Engineer: The target is thioredoxin from Ligilactobacillus: MAVNLTAKNFETETQDGLVMVDFWADWCQPCKMLNPILEQLEDEFGNQIKFAKVDVEKQMELAEKFGIQNIPAQILFIDGQAKEKVTGYKPKAQFEKYLTKKIADYQAED

The starting binder is a nanobody: QVQLVESGGGLVQAGDSLRLSCAASGRTSRYKYSGWFRQALGKEREFVAVINLNSGSTYYTDSVKGRFTISRDNAKNTVYLQMNSLKPEDTAVYYCARAPFIASDGYSFGERSAYWGQGTQVTVSS

A model of the two together, with the target as the first chain:
């Protein structure tokens, strides 16, 4: 189950390793449609990637810090550094290809 | 700390044009999306048009494409909806909104993160 991020725990939860952060809101229908895909990705990659969520309604300044405007949006953090932002509804295969590459790159650098 | 004032509504006949205005005041810099929504009697509020105030990009619901144009005057902090070829089906209260976030389908703003005007009535008689 994904970790809920706030201004208080954000740095601690994202500063090490691979962390996939989903920016969402309860009024966002494409966010709701994406939830089962994100759960499947966590089942598949959860041993290698931490999955986390930011509710933009409750964490507006945190979302603004990362330039979030169009939701859903996901940012992969690698050792605390934000990488490419993915916006909108995407099929599972697109996320799998992206995450698989990033895991391989990360393991090669360790 | 954002206030929105709609104007320009009224009673017109089918085929007429109206121009709605939405003047914003307060601290608007984080509210880069502006949009128009409408609510007919007995119906849920529906999306009409949105503009990204920085890029100028626009999006419209299908039923108004080619008839309505959203535009901006950033110097006056005002957004307009030009409504041409009005139909009785366009009768509704029109609300403007400003938001920092938009759902990727272009159709919704958050209740707490967005500001909404009080609405202006547009009535189109046949």
């Amino acid at each position: 189950m994904a970790v809920n991020l706030t201004a208080k725990n954000f740095e601690t939860e994202t500063q090490d390793g691979l962390v996939m952060v989903d920016f969402w809101a309860d009024w966002c229908q494409p966010c709701k449609m994406l939830n089962p895909i994100l759960e499947q990705l966590e089942d598949e990659f959860g041993n290698q990637i931490k999955f986390a969520k930011v509710d933009v309604e409750k964490q507006m300044e945190l979302a603004e810090k990362f330039g979030i405007q169009n939701i859903p949006a996901q940012i992969l953090f690698i050792d605390g550094q934000a990488k490419e932002k993915v916006t909108g509804y995407k099929p599972k295969a697109q996320f799998e290809k992206y995450l698989t590459k990033k895991i391989a790159d990360y393991q090669a650098e360790d | 700390q954002v206030q929105l004032v709609e104007s320009g509504g009224g009673l017109v006949q089918a085929g007429d044009s109206l121009r709605l205005s939405c003047a914003a005041s307060g601290r608007t810099s984080r509210y880069k999306y502006s949009g128009w929504f409408r609510q007919a009697l007995g119906k849920e509020r529906e999306f009409v048009a949105v503009i990204n105030l920085n890029s100028g990009s626009t999006y419209y619901t299908d039923s108004v494409k080619g008839r309505f144009t959203i535009s901006r005057d950033n110097a006056k902090n005002t957004v307009y909806l030009q409504m041409n070829s009005l139909k009785p089906e366009d009768t509704a209260v029109y609300y403007c909104a400003r938001a920092p976030f938009i759902a990727s389908d272009g159709y919704s703003f958050g209740e707490r993160s967005a500001y909404w005007g009080q609405g202006t009535q547009v009535t189109v008689s046949s």

Where do they meet?

Analyst: Numbering runs sequentially along each chain, with no antibody scheme. The binder's CDR3 lies across target loops carrying W27, C28, V56, E57 and I68 to I71, and reaches the helical residues P30, M60 and A63. Its CDR1 meets the target's M60, E64 and Q69. All structures and outcomes here come from computational predictions assessed at the interface, not from measurement. Each mutant is compared with the reference, meaning the best design so far.

Engineer: Summarise the binding consequence of G110L in the binder.

Analyst: Greatly reduced binding is predicted. G110 in CDR3 only grazes the target's W27 and E57, and with leucine there the complex cannot be modelled reliably. The loop may need glycine's small size or its backbone freedom.

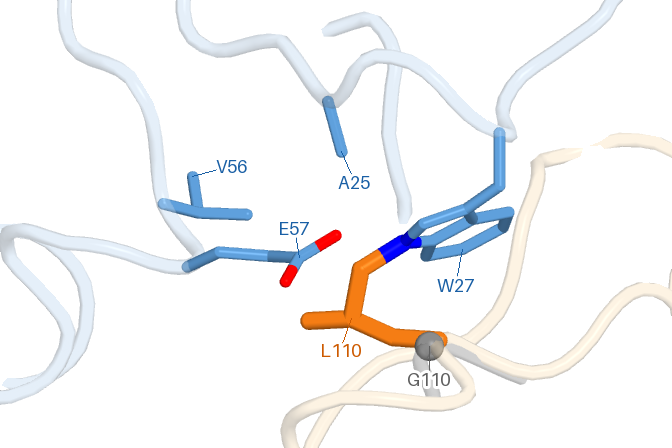
G110L near target A25, W27, V56 and E57, with the old side chain gray, the new one orange and target residues blue. The close-ups each come from a single predicted structure, whose polar contacts are dashed; some don't hold up in repeat predictions, and the text doesn't count them.

Engineer: True or false: relative to the reference, A103S would favor binding.

Analyst: False; predicted binding is about the same. A103 in CDR3 rests against the target's C28 and P30, while serine keeps only C28. The added hydroxyl brings no apparent benefit, so alanine stays.

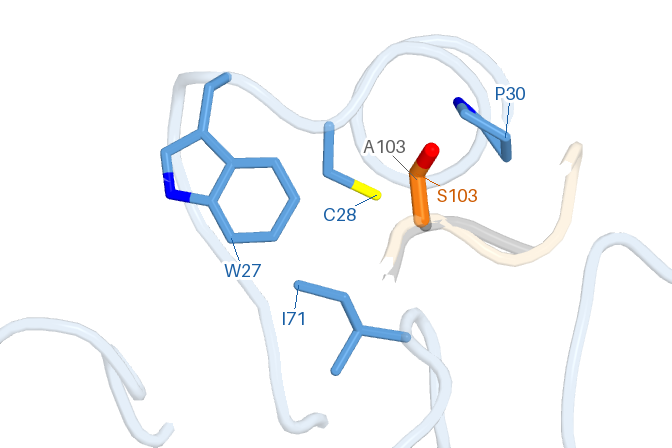
A103S with target W27, C28, P30 and I71.

Engineer: If you tried P100N/E111W, what would you anticipate?

Analyst: A steep predicted decline. Both positions are in CDR3, where P100 leans on the target's M60 and E111 has no steady partner. The mutant has no dependable placement. Losing proline's rigidity or adding a bulky tryptophan could disturb the loop, but the two effects cannot be separated.

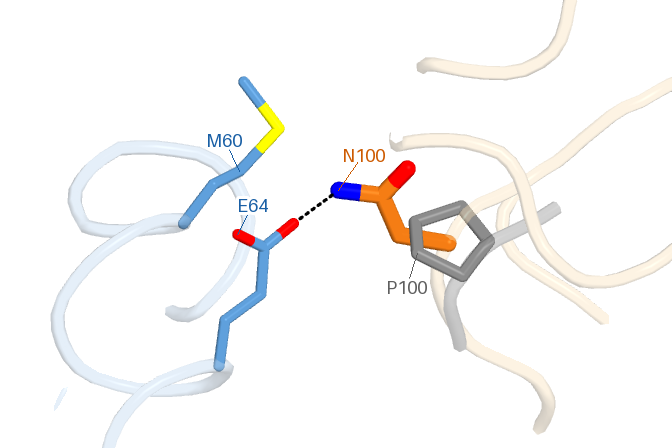
P100N with target M60 and E64.

Engineer: With G110F, does the binder become less sticky toward the target?

Analyst: Yes, far less sticky in the prediction. Glycine's light touch on the target's W27 and E57 again gives way to an uncertain complex. With leucine and phenylalanine faring alike, I infer that this position cannot house a large hydrophobic side chain.

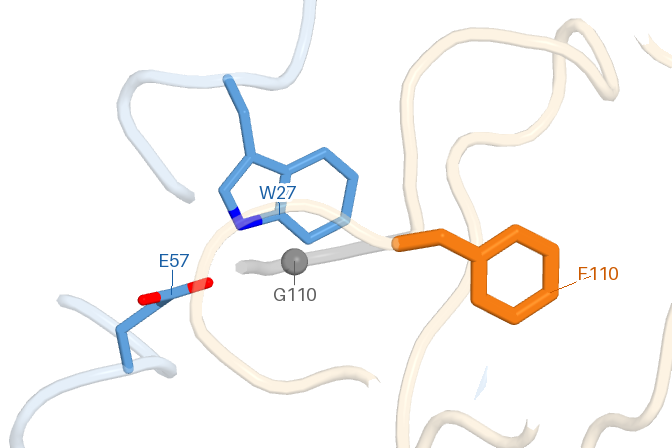
G110F with target W27 and E57.

Engineer: True or false: S104K/F109Y strengthens binding.

Analyst: False; computed binding gets much weaker. In the reference's CDR3, S104 forms a backbone-to-backbone hydrogen bond with the target's I71, and F109 brushes its W27. No trustworthy arrangement emerges for the mutant. A long, charged lysine might crowd the backbone pairing, though the new tyrosine hydroxyl could also be responsible.

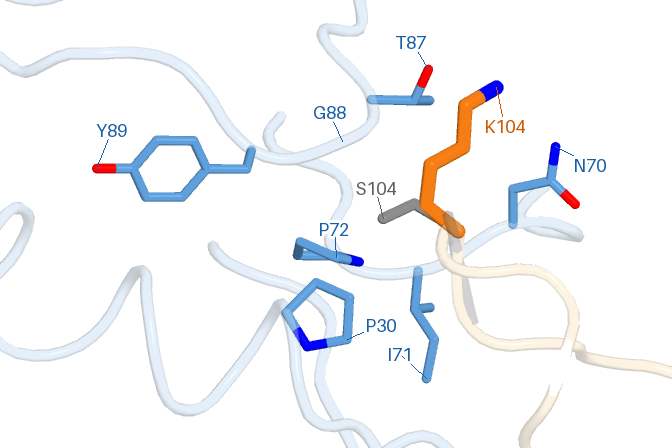
S104K with target P30, N70, I71, P72 and T87 to Y89.

Engineer: What does S104T do to binding?

Analyst: Predicted binding is essentially unaltered. Threonine preserves the backbone bond to the target's I71 and adds contact with N70, I71 and G88. An extra methyl group seems to fit, but the added contact brings no clear gain, and serine stays.

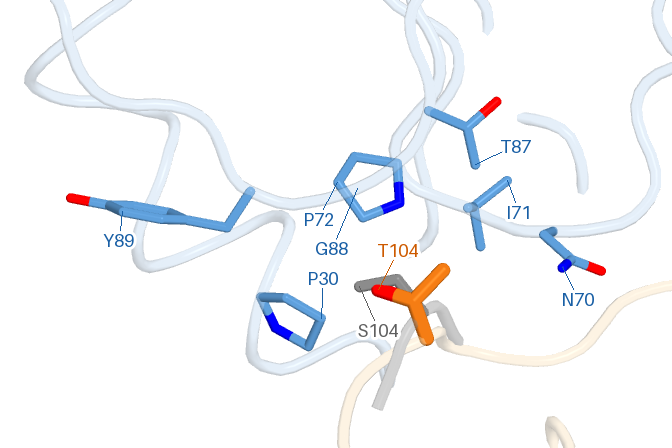
S104T with target P30, N70, I71, P72 and T87 to Y89.

Engineer: True or false: R112G would favor binding over the reference.

Analyst: False; binding is expected to be about unaffected. R112 in CDR3 lies against the target's E57 and forms a salt bridge with it, whereas glycine hardly reaches it. Perhaps the ion pair does little more than repay the cost of taking both charges away from water. The reference keeps arginine.

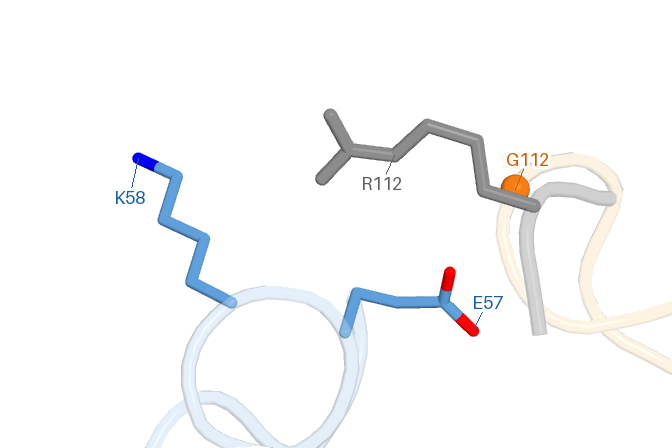
R112G with target E57 and K58.

Engineer: What would you anticipate from S113L?

Analyst: A predicted improvement. S113 in CDR3 hydrogen-bonds to the target's E57 through both backbone and side chain. Leucine gives up those bonds and settles against E57 and M60, while the binder's A103 loses contact with the target's P30. Covering methionine and the carbon stem of glutamate is plausibly worth more than the polar bonds. This mutant becomes the reference.

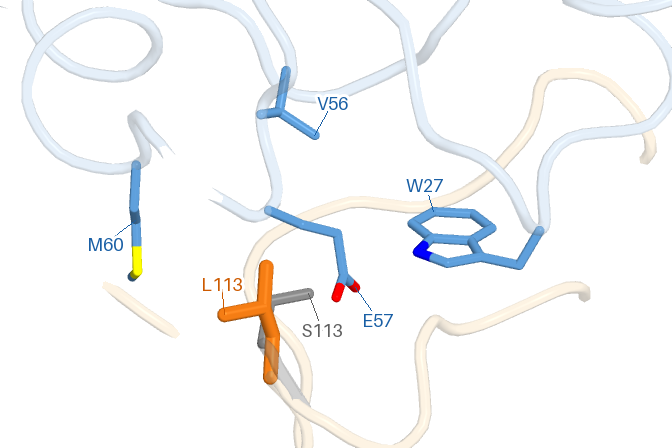
S113L with target W27, V56, E57 and M60.

Engineer: Does R30S/S108D make the binder less sticky?

Analyst: Yes, much less sticky, as modelled. R30 in CDR1 lies against the target's M60 and E64 and forms salt bridges with E61 and E64; serine retains only a hydrogen bond to E64. In CDR3, aspartate at 108 meets the target's W27 more fully than serine does, and the binder's D105 gains contact with the target's P30. The lost salt bridges or the new negative charge could be costly, but this pair cannot tell us which.

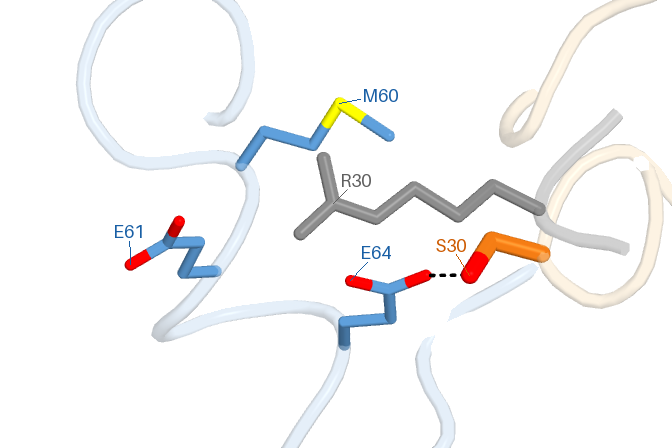
R30S with target M60, E61 and E64.

Engineer: True or false: F101W/F109E strengthens binding.

Analyst: False; predicted binding gets far weaker. F101 in CDR3 nestles among the target's W27, V56, M60, A63, I68 and Q69, a largely hydrophobic pocket, while F109 only skims W27. The mutant cannot be positioned with confidence. Tryptophan may be too large for the pocket, or glutamate may remove an aromatic support from the loop.

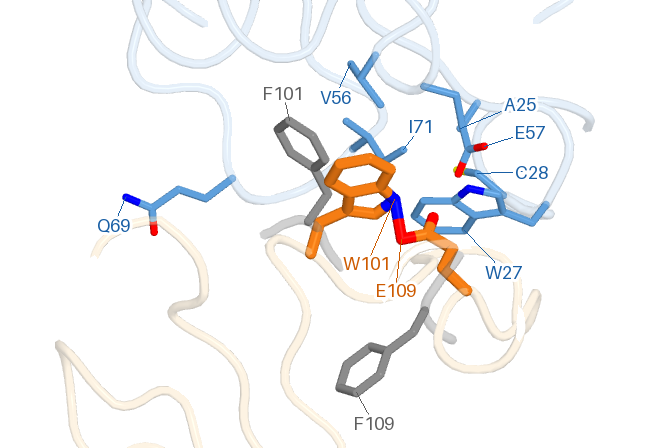
F101W/F109E laid onto the earlier design's pose, with target A25, W27, C28, V56, E57, Q69 and I71.

Engineer: Summarise the consequence of F101Y/S104Y.

Analyst: Sharply reduced binding is computed. The replacements affect both the ring in the target's pocket and a residue paired with the backbone of its I71, and no reliable complex results. Burying a hydroxyl at 101 could be costly, as could bulk at 104. Neither is tested alone.

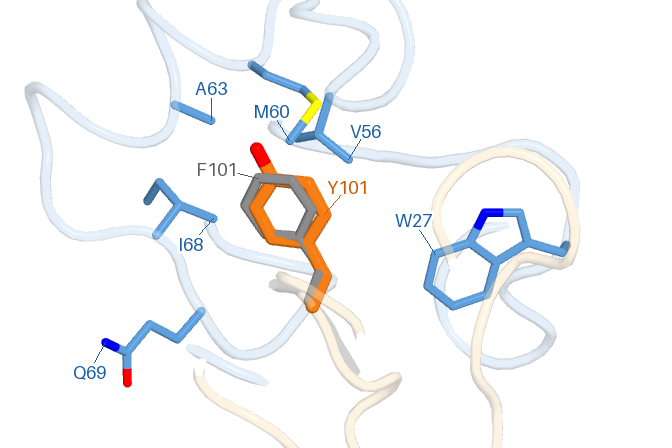
F101Y with target W27, V56, M60, A63, I68 and Q69.

Engineer: True or false: compared with the reference, L113Y would favor binding.

Analyst: False; it is predicted to disfavor binding heavily. Leucine fits against the target's E57 and M60, but tyrosine leaves the binding arrangement uncertain. Since serine and leucine are both accommodated, the long, rigid aromatic side chain probably exceeds the available room.

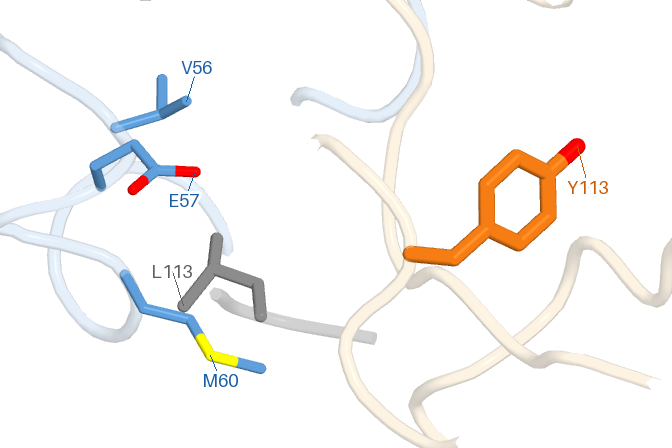
L113Y laid onto the earlier design's pose, with target V56, E57 and M60.

Engineer: If you tried I102P/L113S, what outcome would you expect?

Analyst: A large predicted decline. I102 in CDR3 forms backbone hydrogen bonds with the target's Q69 and I71 and touches N70, while L113 covers E57 and M60. The mutant has no credible placement. Serine at 113 merely restores the starting residue, which points to proline: it lacks the amide hydrogen that backbone pairing uses.

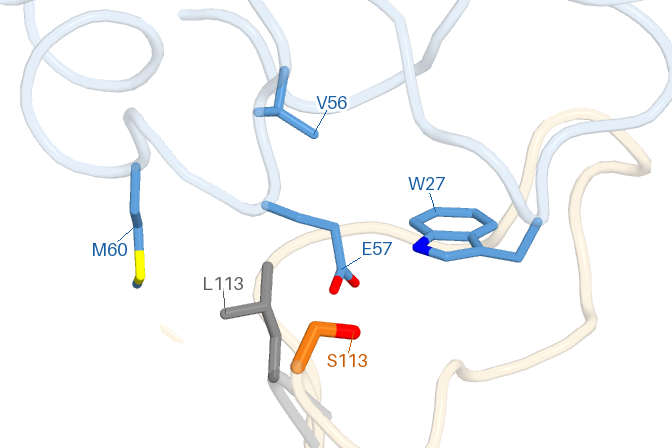
L113S laid onto the earlier design's pose, with target W27, V56, E57 and M60.

Engineer: With Y33N, is the binder less sticky?

Analyst: No, about equally sticky by prediction. Y33 in CDR1 rests on the target's Q69 and hydrogen-bonds to N70, and asparagine scarcely meets either. Elsewhere, the binder's N52 gains a hydrogen bond to Q69, its R30 settles against E61, and its A103 trades the target's C28 for P30. These shifts may offset the loss. The replacement is not kept.

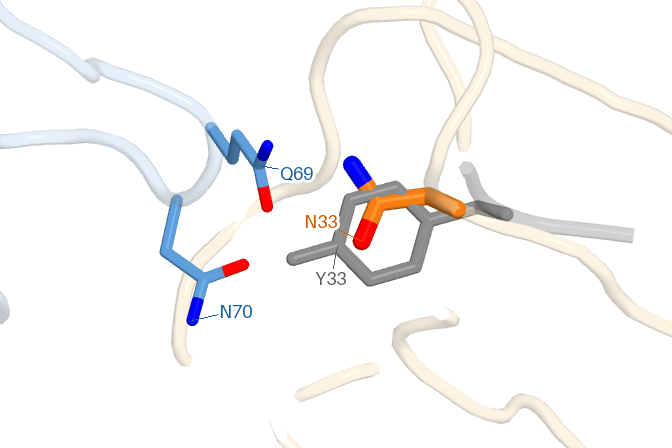
Y33N with target Q69 and N70.

Engineer: True or false: Y33F/S108E strengthens binding.

Analyst: True, modelled binding improves. Phenylalanine keeps the contact with the target's Q69 but drops the hydrogen bond to N70. Where S108 only grazes the target's W27, glutamate lies against it and hydrogen-bonds to the backbone of Q29. The binder's D105 also gains contact with the target's P30. Glutamate's reach is an attractive explanation, although neither replacement is isolated. Both enter the reference.

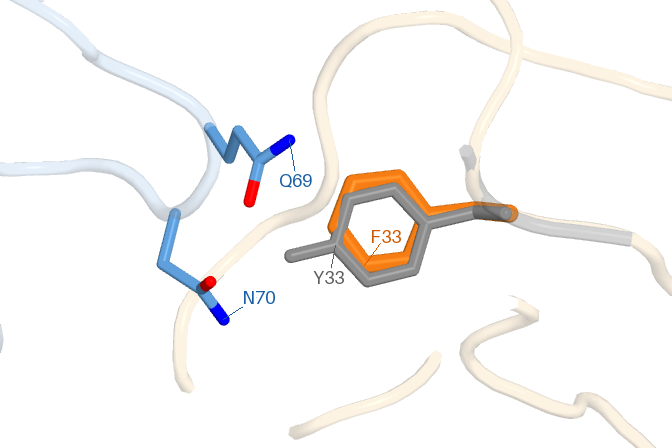
Y33F with target Q69 and N70.

Engineer: What is the binding consequence of R30S by itself?

Analyst: Enhanced binding is predicted. The binder's arginine gives up its contact with the target's M60 and its salt bridge to E64, and serine hydrogen-bonds to E64 instead. The contacts do not explain the gain, though a short side chain has less freedom to lose on binding. The earlier decline with R30S/S108D may therefore reflect aspartate or the different background. S30 joins the reference.

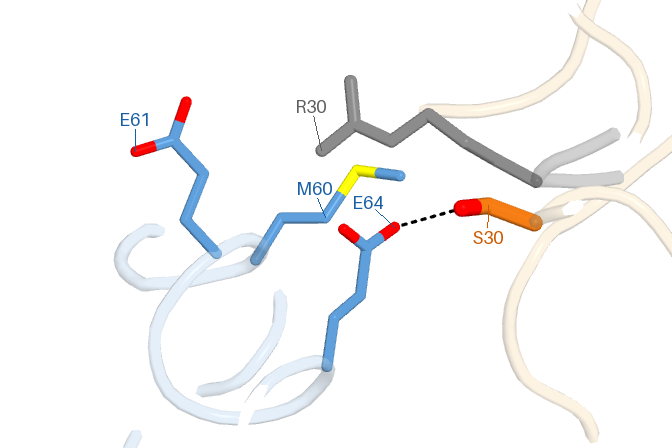
R30S with target M60, E61 and E64.

Engineer: True or false: G106N would favor binding relative to the reference.

Analyst: False; it is expected to disfavor binding. G106 in CDR3 has no steady partner, and asparagine just brushes the target's Q29 and P30. The binder's N52 gains a hydrogen bond to Q69 and its A103 meets W27, but its E108 loses the bond to the Q29 backbone. That loss may outweigh the gains, so glycine stays.

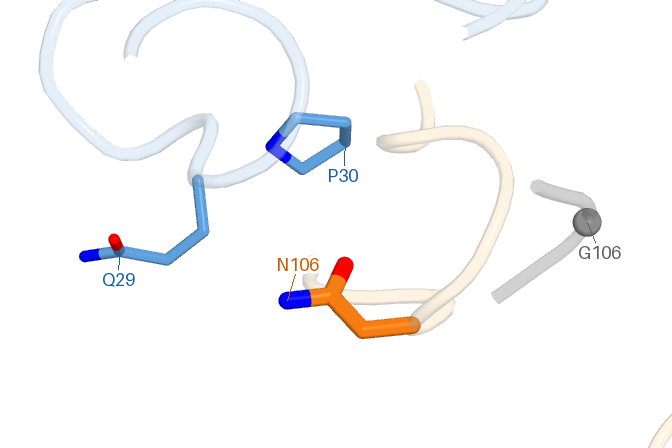
G106N with target Q29 and P30, the old binder laid onto the new pose.

Engineer: What would you anticipate from S104E?

Analyst: A predicted decline. Glutamate keeps the backbone bond to the target's I71 and reaches G88, but the binder's D105 loses contact with the target's P30. A second acid beside D105 may shift the loop. Threonine's tolerance and the declines in pairs containing lysine or tyrosine are consistent with a preference for something small here. Serine stays.

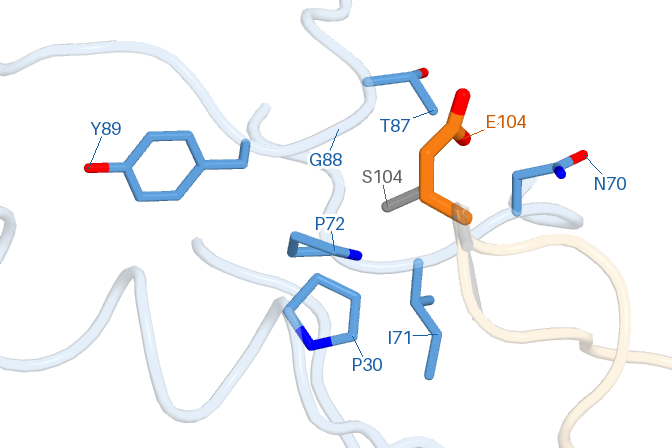
S104E with target P30, N70, I71, P72 and T87 to Y89.

Engineer: Which design comes out best overall?

Analyst: The one carrying R30S/Y33F/S108E/S113L, which has a confidently modelled interface and is predicted to bind far better than the start. Its sequence is: QVQLVESGGGLVQAGDSLRLSCAASGRTSSYKFSGWFRQALGKEREFVAVINLNSGSTYYTDSVKGRFTISRDNAKNTVYLQMNSLKPEDTAVYYCARAPFIASDGYEFGERLAYWGQGTQVTVSS

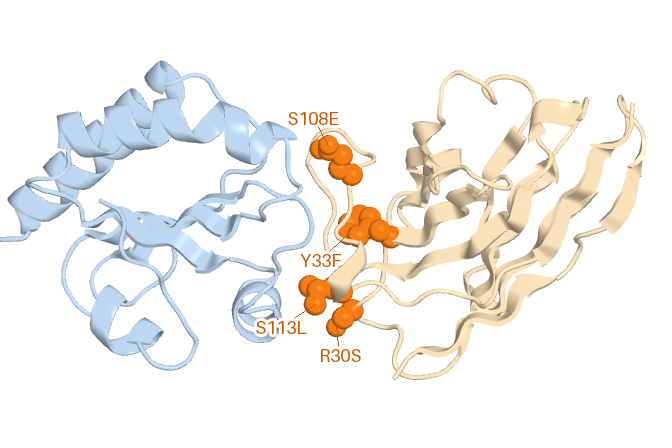
The whole final complex, with the target pale blue, the binder pale orange and side chains that differ from the start as orange spheres.

Engineer: So what does this target want from a binder?

Analyst: The predictions favor a CDR3 that seats F101 in the pocket between the target's W27, V56, M60, A63, I68 and Q69, and pairs the backbone of binder residues 102 and 104 with the target's Q69 and I71. Alanine or serine suits 103, and serine or threonine suits 104. The target's M60 is best served by a medium-sized aliphatic residue, leucine, at 113, with the binder's P100 and Y31 alongside.

Around that core, they favor serine at binder position 30 facing the target's E64, and phenylalanine at 33 together with glutamate at 108, which reaches the target's W27 and Q29 backbone. Arginine salt bridges appear dispensable at 30 and 112.

They disfavor bulky residues at 110, tyrosine at 113, proline at 102, glutamate at 104 and asparagine at 106. Changes at 100, 101, 109 and 111 also warrant caution, although that evidence comes only from paired replacements.